The binder covered a broad surface of the target, an alpha-amylase SusG-like C-terminal domain-containing protein from Hymenobacter. This surface ran from a helix near the N terminus, across the face of several strands, to the loops at their edge. All structures and changes in binding described here came from computation, and none from experiment.

Target sequence: MHKLLLAEKRAYKQLLGARVGSAALRVGTPTAYSTANVCAFTKTAGSEQAFVVANVRNSTQAYPLPATLANTTWTYALTGGSFTLGTTLALPAYGYLVLKK

Starting design, a 92-residue minibinder: MSEFEEWIEDIKKADKKEARKVLVIILLVLILLIPADESMDKELDQALTILDTIIEVNPEVAKENKFHLEDIAKHMKPKDKKKLEKLIKKIN

Computed backbone of the complex, before any changes:
């Protein structure tokens, strides 16, 4: 039980940290890109952008990227490092990405 | 049955481990989406409905995160804050 609570605490702290480090996440204008099984949105503040995408189901979901997001390169907001979006995104059950640029 | 109704039924059957994973997604949406405008009402309302379902069927998982939800509510616009606070009151 304690170890499972620690995992959730780390996620909460990481999400707060991502928000602190991104004007887009704090004050950006949101745009929805959700599908039935994937919650997705961007937030934009000037030149800063964030893209949040989460598989809300208990099975792998293929998310087709909107044209404006396909084939673009981002930074993982939670961990750092580069991530290049293709034309589709495979998300494992309950998998998510928080991207910024 | 709509895809959202199927999602709710999945959560009603979820064990604690699965419910915790769903709760992380709820926290992700709540922390990263707010402040939001009316264009995101669907996403926010769905997250709150899923939270309500977890409170009902996995109350221990909800209780483990009550402090986080209270902290989030402090930063919400009044309309959405009222909705979340109503749910938090259901958590013992």
């Amino acid at each position: 039980m304690h170890k499972l609570l620690l995992a959730e605490k780390r996620a909460y702290k990481q999400l707060l940290g991502a928000r602190v480090g991104s004007a887009a996440l704090r004050v950006g204008t949101p745009t929805a890109y959700s599908t039935a099984n994937v919650c997705a949105f961007t937030k934009t503040a000037g030149s800063e952008q964030a893209f949040v995408v989460a598989n809300v189901r208990n099975s792998t979901q293929a998310y087709p990227l909107p044209a404006t997001l396909a084939n673009t390169t981002w930074t993982y907001a939670l961990t750092g490092g580069s991530f290049t979006l293709g034309t589709t995104l495979a998300l494992p059950a309950y998998g998510y990405l928080v991207l910024k640029k | 049955m709509s895809e959202f109704e199927e999602w709710i039924e999945d959560i009603k059957k979820a064990d604690k481990k699965e419910a915790r994973k769903v709760l992380v997604i709820i926290l992700l949406v709540l922390i990263l989406l707010i402040p939001a405008d009316e264009s995101m009402d669907k996403e926010l309302d769905q997250a709150l409905t899923i939270l309500d379902t977890i409170i009902e069927v996995n109350p221990e998982v909800a209780k483990e995160n009550k402090f986080h939800l209270e902290d989030i509510a402090k930063h919400m616009k009044p309309k959405d804050k009222k909705k979340l606070e109503k749910l938090i009151k259901k958590i013992n």

Each variant was made from, and compared with, the best design so far, called the current lead. The starting design was the first to hold that place.

The variant p.Glu6Arg/p.Asp10Arg/p.Glu18Gln reduced predicted binding and was set aside. In the binder's first helix, Asp10 had formed a salt bridge with target Arg57, whereas Arg10 put a positive charge beside it, and Arg6 found no stable partner. In the second helix, Gln18 lost the hydrogen bond and packing that glutamate had made with target Tyr94. Repulsion at Arg57 was a plausible cause, although the mutations were not tested separately.

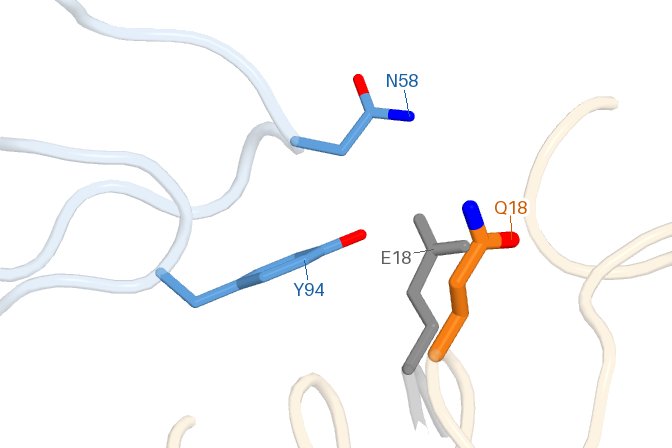
The p.Glu18Gln site near target Asn58 and Tyr94, with the old side chain in gray, the new one in orange and target residues in blue. Here and below, any dashes link polar atoms that lie close in one sampled model; the text goes by what most predictions agree on, which may be fewer bonds.

With p.Glu6Thr, predicted binding was essentially unchanged. Glutamate at this first-helix position had only grazed target Arg57, and threonine formed a hydrogen bond with it. The new bond brought no clear benefit, perhaps because water competes for such polar groups, and the mutation was not kept.

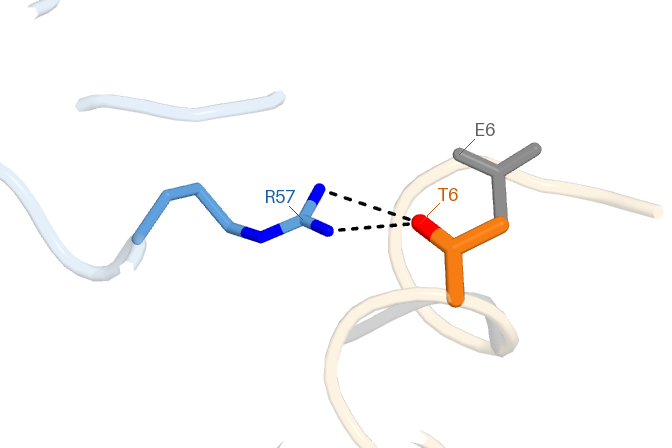
The p.Glu6Thr site beside target Arg57.

Predicted binding was reduced by p.Glu43Arg. In the binder's third helix, Glu43 had hydrogen-bonded to target Ser34 and rested against target Cys39. Arginine kept a bond to Ser34 but lost the Cys39 contact, which suggested that the longer, positive side chain fitted this spot less well.

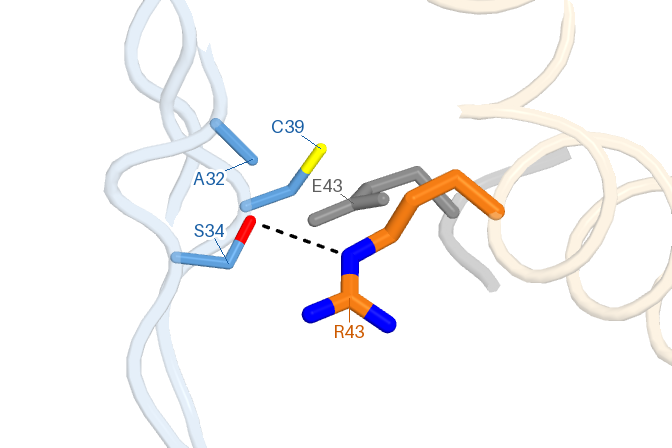
The p.Glu43Arg site with target Ala32, Ser34 and Cys39.

The mutation p.Arg20Val greatly reduced predicted binding. From the second helix, Arg20 had lain against target Leu4 and Glu8 and formed a salt bridge with the latter. Valine made no lasting contact, and the binder adopted a different pose. A short, branched side chain probably could not reach the target helix to secure this side of the interface.

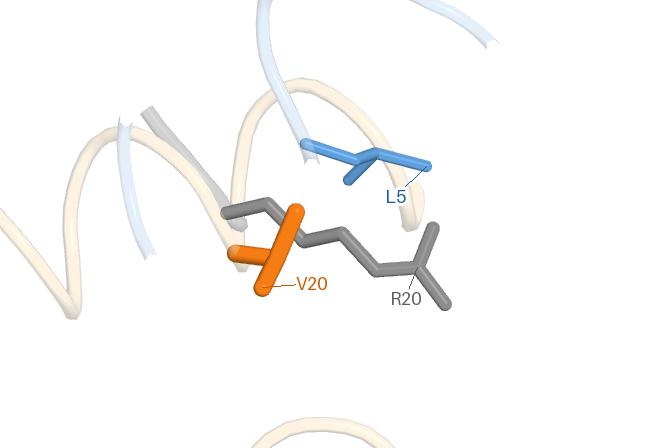
The p.Arg20Val site near target Leu5, with the old binder superimposed on the new pose.

With p.Val29Ile, predicted binding improved, and this variant became the current lead. Val29, in the second helix, had scarcely reached Cys39 on a target strand, while isoleucine packed against it. The extra carbon seemed to close a small gap while preserving the branched, nonpolar character of the position.

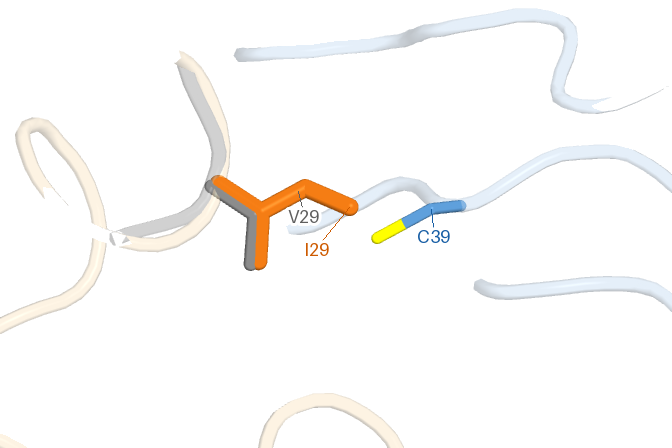
The p.Val29Ile site facing target Cys39.

On the Ile29 background, p.Arg20Lys left predicted binding about the same and was not adopted. Lysine still lay against target Glu8, though without the salt bridge or the contact with target Leu4. Taken with the valine result, this suggested that a long, positive side chain mattered more than the salt bridge itself.

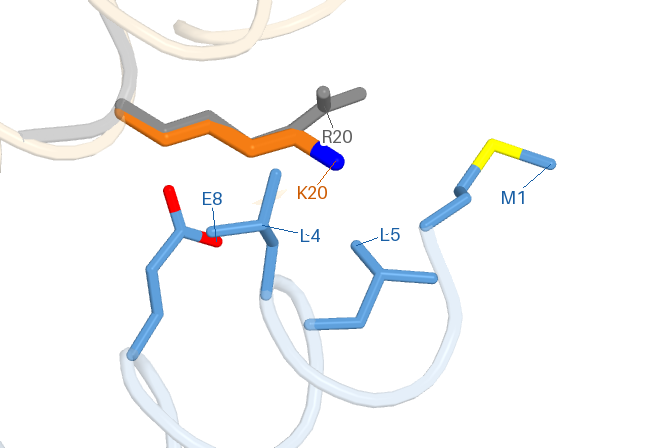
The p.Arg20Lys site with target Met1, Leu4, Leu5 and Glu8.

The combination p.Arg20Lys/p.Leu32Phe/p.His68Tyr reduced predicted binding. Lys20 behaved as before, and Tyr68, in the fourth helix, kept its contact with target Tyr12 and added target Lys9. Near the end of the second helix, Phe32 retained leucine's partners and also reached target Arg19 and Phe41, but the backbone of binder Leu33 and Ile34 lost its hydrogen bonds to target Lys43. The bulkier ring may have displaced the helix end, though its effect was not isolated.

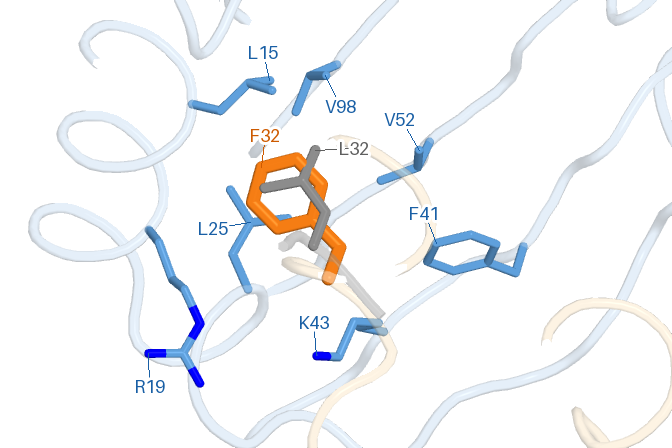
The p.Leu32Phe site among target Leu15, Arg19, Leu25, Phe41, Lys43, Val52 and Val98.

For p.Glu18Asp/p.Ile25Glu/p.Pro35Lys, predicted binding was sharply reduced. Ile25, midway along the second helix, had sat against target Ala54, Tyr94 and Tyr96. The binder now took another pose, with Asp18 and Glu25 both near the like charge of target Glu8, and the loop residue Lys35 against target Val27 and Thr29. The cost of burying a carboxylate in the old nonpolar site could have driven the move, but the other mutations may have contributed.

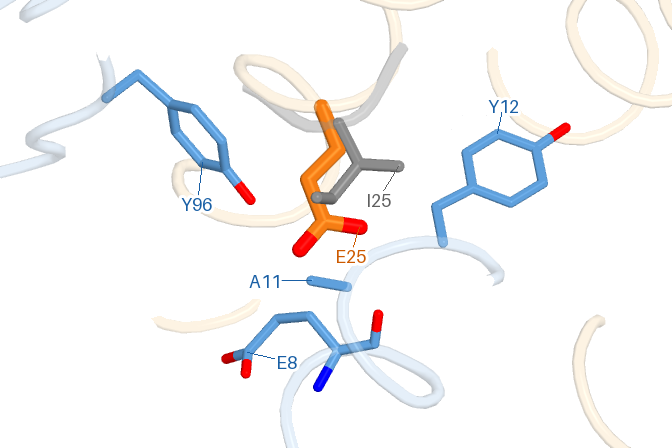
The p.Ile25Glu site with target Glu8, Ala11, Tyr12 and Tyr96, the old binder overlaid on the new pose.

Predicted binding held steady with p.Trp7Met, and the current lead stayed. Methionine preserved the first helix's packing against target Val56 and Arg57. Tryptophan's hydrogen bond to the Val56 backbone disappeared, as did a salt bridge that binder Glu6 made with Arg57 in the current lead. Packing therefore appeared to be enough at position 7.

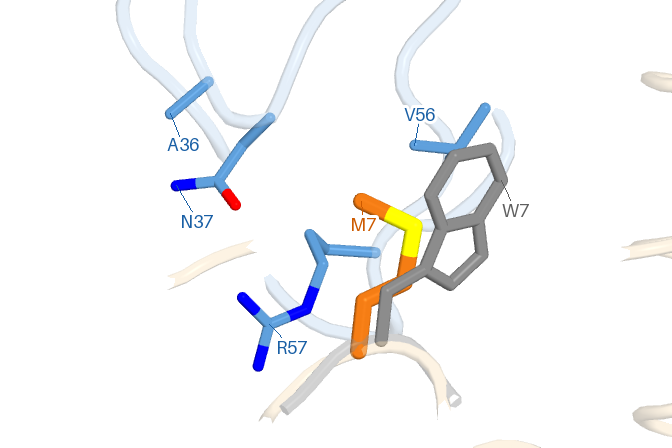
The p.Trp7Met site with target Ala36, Asn37, Val56 and Arg57.

The variant p.Ile25Val left predicted binding effectively unchanged and was not carried forward. The smaller side chain stayed on target Tyr94 but no longer packed against target Ala54 or Tyr96. Set beside the variant containing Glu25, this hinted that nonpolar character mattered more here than exact size.

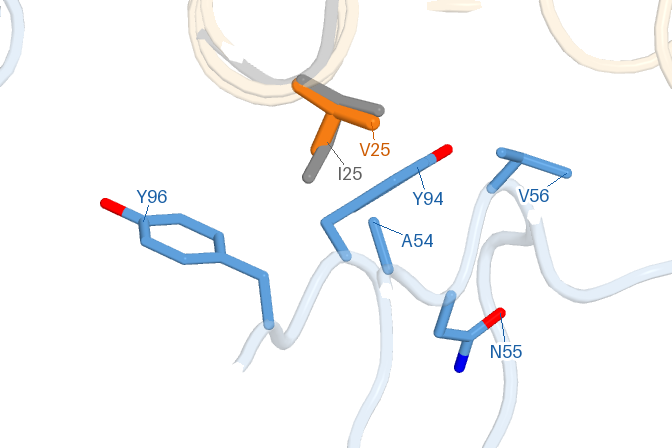
The p.Ile25Val site with target Ala54, Asn55, Val56, Tyr94 and Tyr96.

After p.Leu33Ile, predicted binding was much the same, so leucine stayed. At the end of the second helix, either isomer lay against target Phe41 and allowed the backbone hydrogen bond to target Lys43. Elsewhere, binder Asp37 gained contact with target Pro30, and binder Arg20 lost its salt bridge to target Glu8.

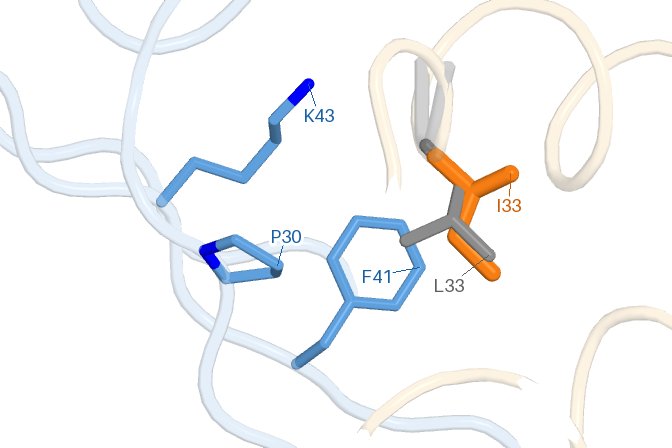
The p.Leu33Ile site near target Pro30, Phe41 and Lys43.

The mutation p.Leu32Arg strongly reduced predicted binding. Leucine had nestled among target Leu15, Leu25, Val52 and Val98, whereas arginine only brushed Leu25 and Lys43. The pose shifted, and binder Glu18 lost its hydrogen bond to target Tyr94, while binder Ile25 and Ile29 came away from target Tyr96 and Cys39, respectively. This hydrophobic patch apparently could not accommodate a charged group, with consequences along the whole helix.

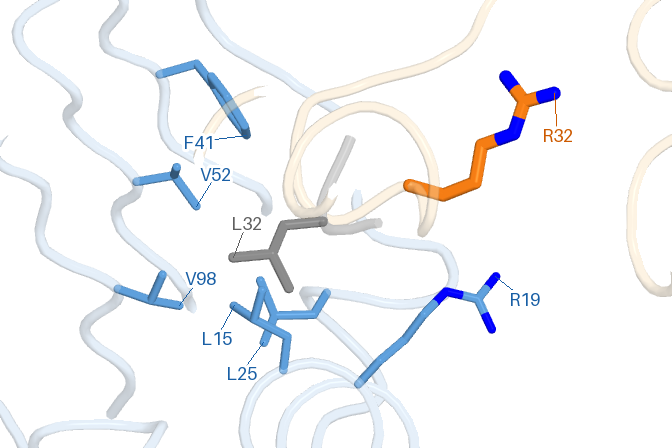
The p.Leu32Arg site with target Leu15, Arg19, Leu25, Phe41, Val52 and Val98.

Introducing p.Leu33Tyr reduced predicted binding by a large margin. Tyrosine still touched target Phe41, but its backbone no longer bonded to target Lys43. Farther along the helix, binder Glu18 lost its bond to target Tyr94, Arg20 its salt bridge to target Glu8, and Ile25 its contact with target Tyr96. New packing against target Val56 and Arg19 did not compensate. Since isoleucine had been tolerated, the larger, polar-tipped ring probably disturbed how the helix sat.

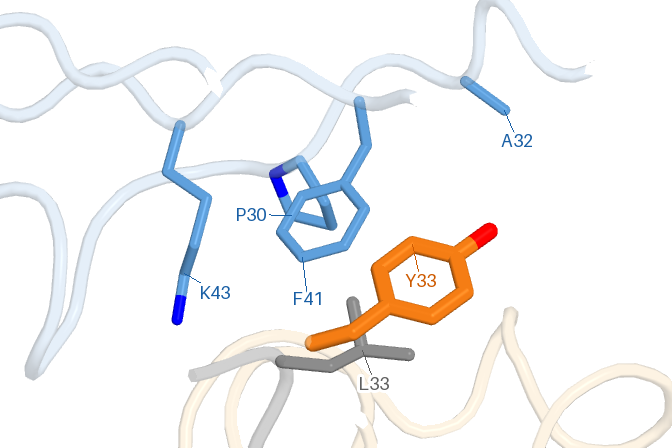
The p.Leu33Tyr site with target Pro30, Ala32, Phe41 and Lys43.

Predicted binding was about unchanged by p.Glu64Lys, which was not kept. In the fourth helix, Glu64 had touched target Leu5 while lying near the negative charge of target Glu8. Lysine made no persistent contact, so either lost packing offset the relief from repulsion or the position contributed little.

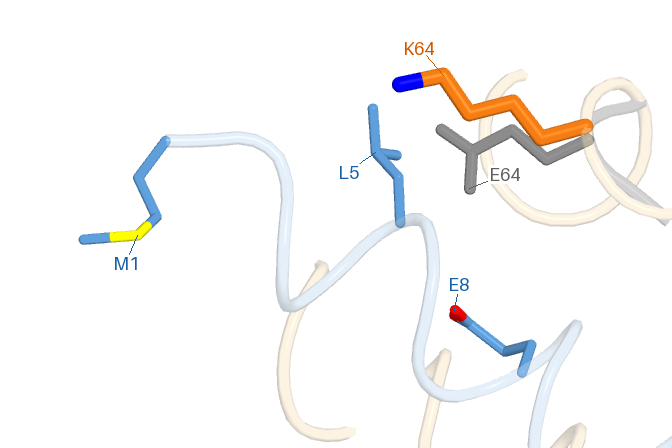
The p.Glu64Lys site near target Met1, Leu5 and Glu8.

The variant p.Pro35Asp made no clear difference to predicted binding, and proline stayed. In the loop after the second helix, Pro35 had skimmed target Arg19, Arg26 and Lys43, and aspartate paired steadily with none of them despite its opposite charge. Nearby, the binder gained packing against target Tyr12 and Arg19, but Leu32 left target Val98, and Ile31 and Leu33 lost their backbone hydrogen bonds to the target. These changes may have balanced out.

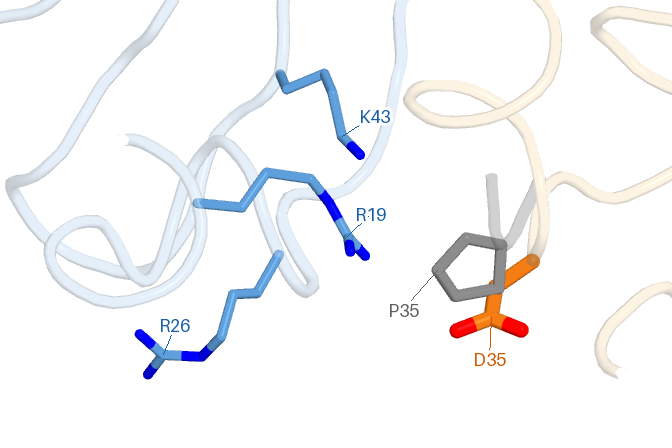
The p.Pro35Asp site with target Arg19, Arg26 and Lys43.

The combination p.Trp7Met/p.Ile31Leu/p.His68Tyr improved predicted binding, and all three mutations joined Ile29 in the current lead. In the second helix, Leu31 kept isoleucine's contacts with target Tyr12 and Leu15 and its backbone bond to target Arg19, and added packing against Leu16 and Arg19. Met7 remained on target Val56 and Arg57, Tyr68 remained on target Tyr12, and binder Ile25 now reached Val56 too. Because Met7 alone had been neutral, Leu31's broader fit was an attractive explanation, but no variant separated it from Tyr68 or from a joint effect.

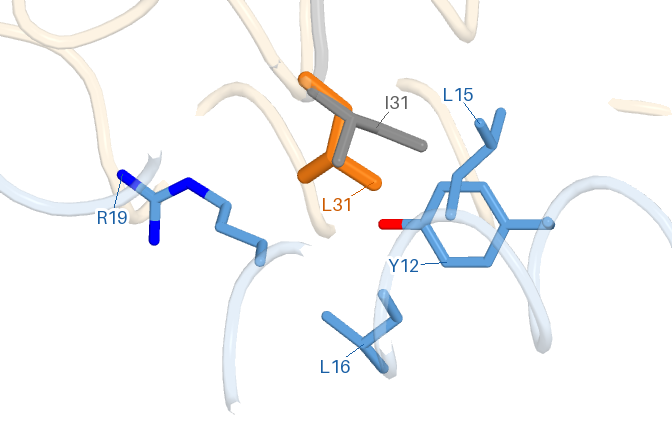
The p.Ile31Leu site with target Tyr12, Leu15, Leu16 and Arg19.

Against this new lead, p.Glu3Arg/p.Ile25Leu/p.Leu27Met left predicted binding roughly unchanged and was not adopted. In the second helix, Leu25 kept all of isoleucine's partners, while Met27 loosened the contact with target Tyr12. In the first helix, Arg3 still touched target Ala36 but replaced a salt bridge to target Arg57 with a like-charge approach. The contacts did not explain why this carried no evident cost.

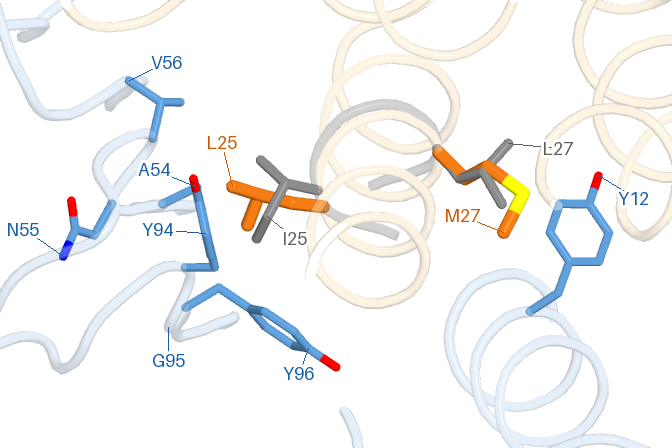
The p.Ile25Leu/p.Leu27Met sites with target Tyr12, Ala54, Asn55, Val56, Tyr94, Gly95 and Tyr96.

When p.Glu43Arg was repeated on the current lead, predicted binding was again reduced. This time arginine lost both target Ser34 and Cys39 and lay against target Ala32. Binder Met40 exchanged target Phe41 for Thr31, and binder Glu3 traded its salt bridge for a hydrogen bond to target Asn37. Loss of the Cys39 contact was common to both backgrounds, supporting the inference that glutamate fitted better.

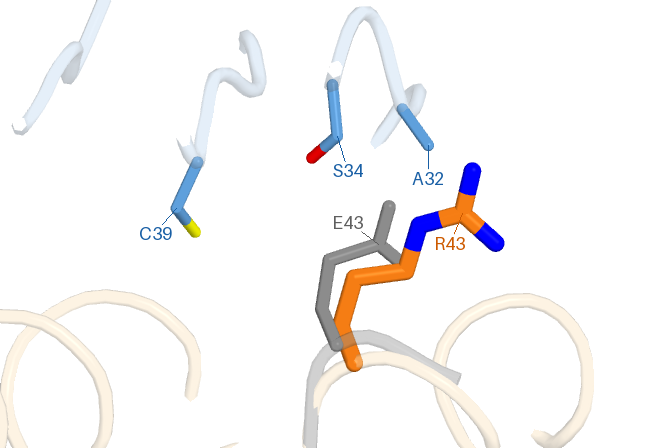
The p.Glu43Arg site in the current lead's background, with target Ala32, Ser34 and Cys39.

With p.Glu3Gln/p.Leu31Gln/p.Asp37Tyr, predicted binding was reduced. Gln3 made a hydrogen bond to target Arg57 in place of the salt bridge, and the loop residue Tyr37 settled on target Pro30. Gln31 kept target Tyr12 and Leu15 but lost Leu16 and Arg19, backbone bond included. Binder Leu28 and Leu32 also lost target Val52 and Val98, respectively, and Leu33 lost its bond to target Lys43. A polar amide at position 31 may have loosened this nonpolar region, though its share of the outcome was uncertain.

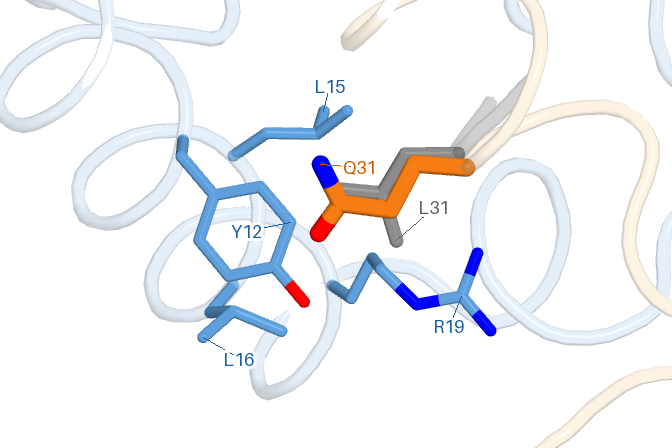
The p.Leu31Gln site with target Tyr12, Leu15, Leu16 and Arg19.

The best design overall carried p.Trp7Met/p.Val29Ile/p.Ile31Leu/p.His68Tyr. Its predicted binding was improved over the start, and its interface was modelled with confidence.

Final sequence: MSEFEEMIEDIKKADKKEARKVLVIILLILLLLIPADESMDKELDQALTILDTIIEVNPEVAKENKFYLEDIAKHMKPKDKKKLEKLIKKIN

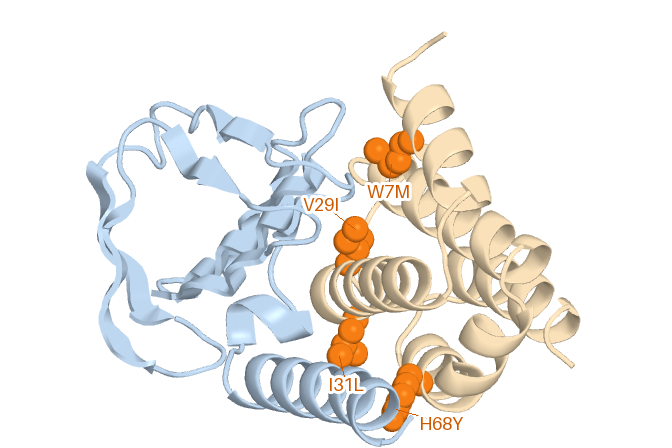
The whole final complex, with the target in pale blue, the binder in pale orange and side chains that differ from the start as orange spheres.

For this target, the predictions favored a binder whose second helix laid aliphatic side chains across the target's helix and strands. Binder Leu28 and Leu32 covered the patch formed by target Leu15, Leu25, Val52, Tyr96 and Val98. Isoleucine at position 29, reaching target Cys39, gave the only gain traced to a single mutation, while Leu31 against the target helix belonged to a favorable combination. Position 25 accepted isoleucine, valine or, in a combined variant, leucine near target Tyr94, and position 33 accepted leucine or isoleucine against target Phe41. The backbone at this end of the helix hydrogen-bonded to target Arg19 and Lys43.

Around that core, the predictions favored arginine or lysine at binder position 20 near target Glu8, glutamate at 43 near target Ser34 and Cys39, and, less certainly, aspartate at 10 opposite target Arg57. Tryptophan and methionine both served at position 7, and positions 6, 35 and 64 tolerated the single mutations tried. The predictions argued against arginine at 32 or 43, tyrosine at 33 and a short side chain such as valine at 20. On the weaker evidence of combined mutations, they also disfavored a negative charge at 25, a polar amide at 31 and an aromatic ring at 32.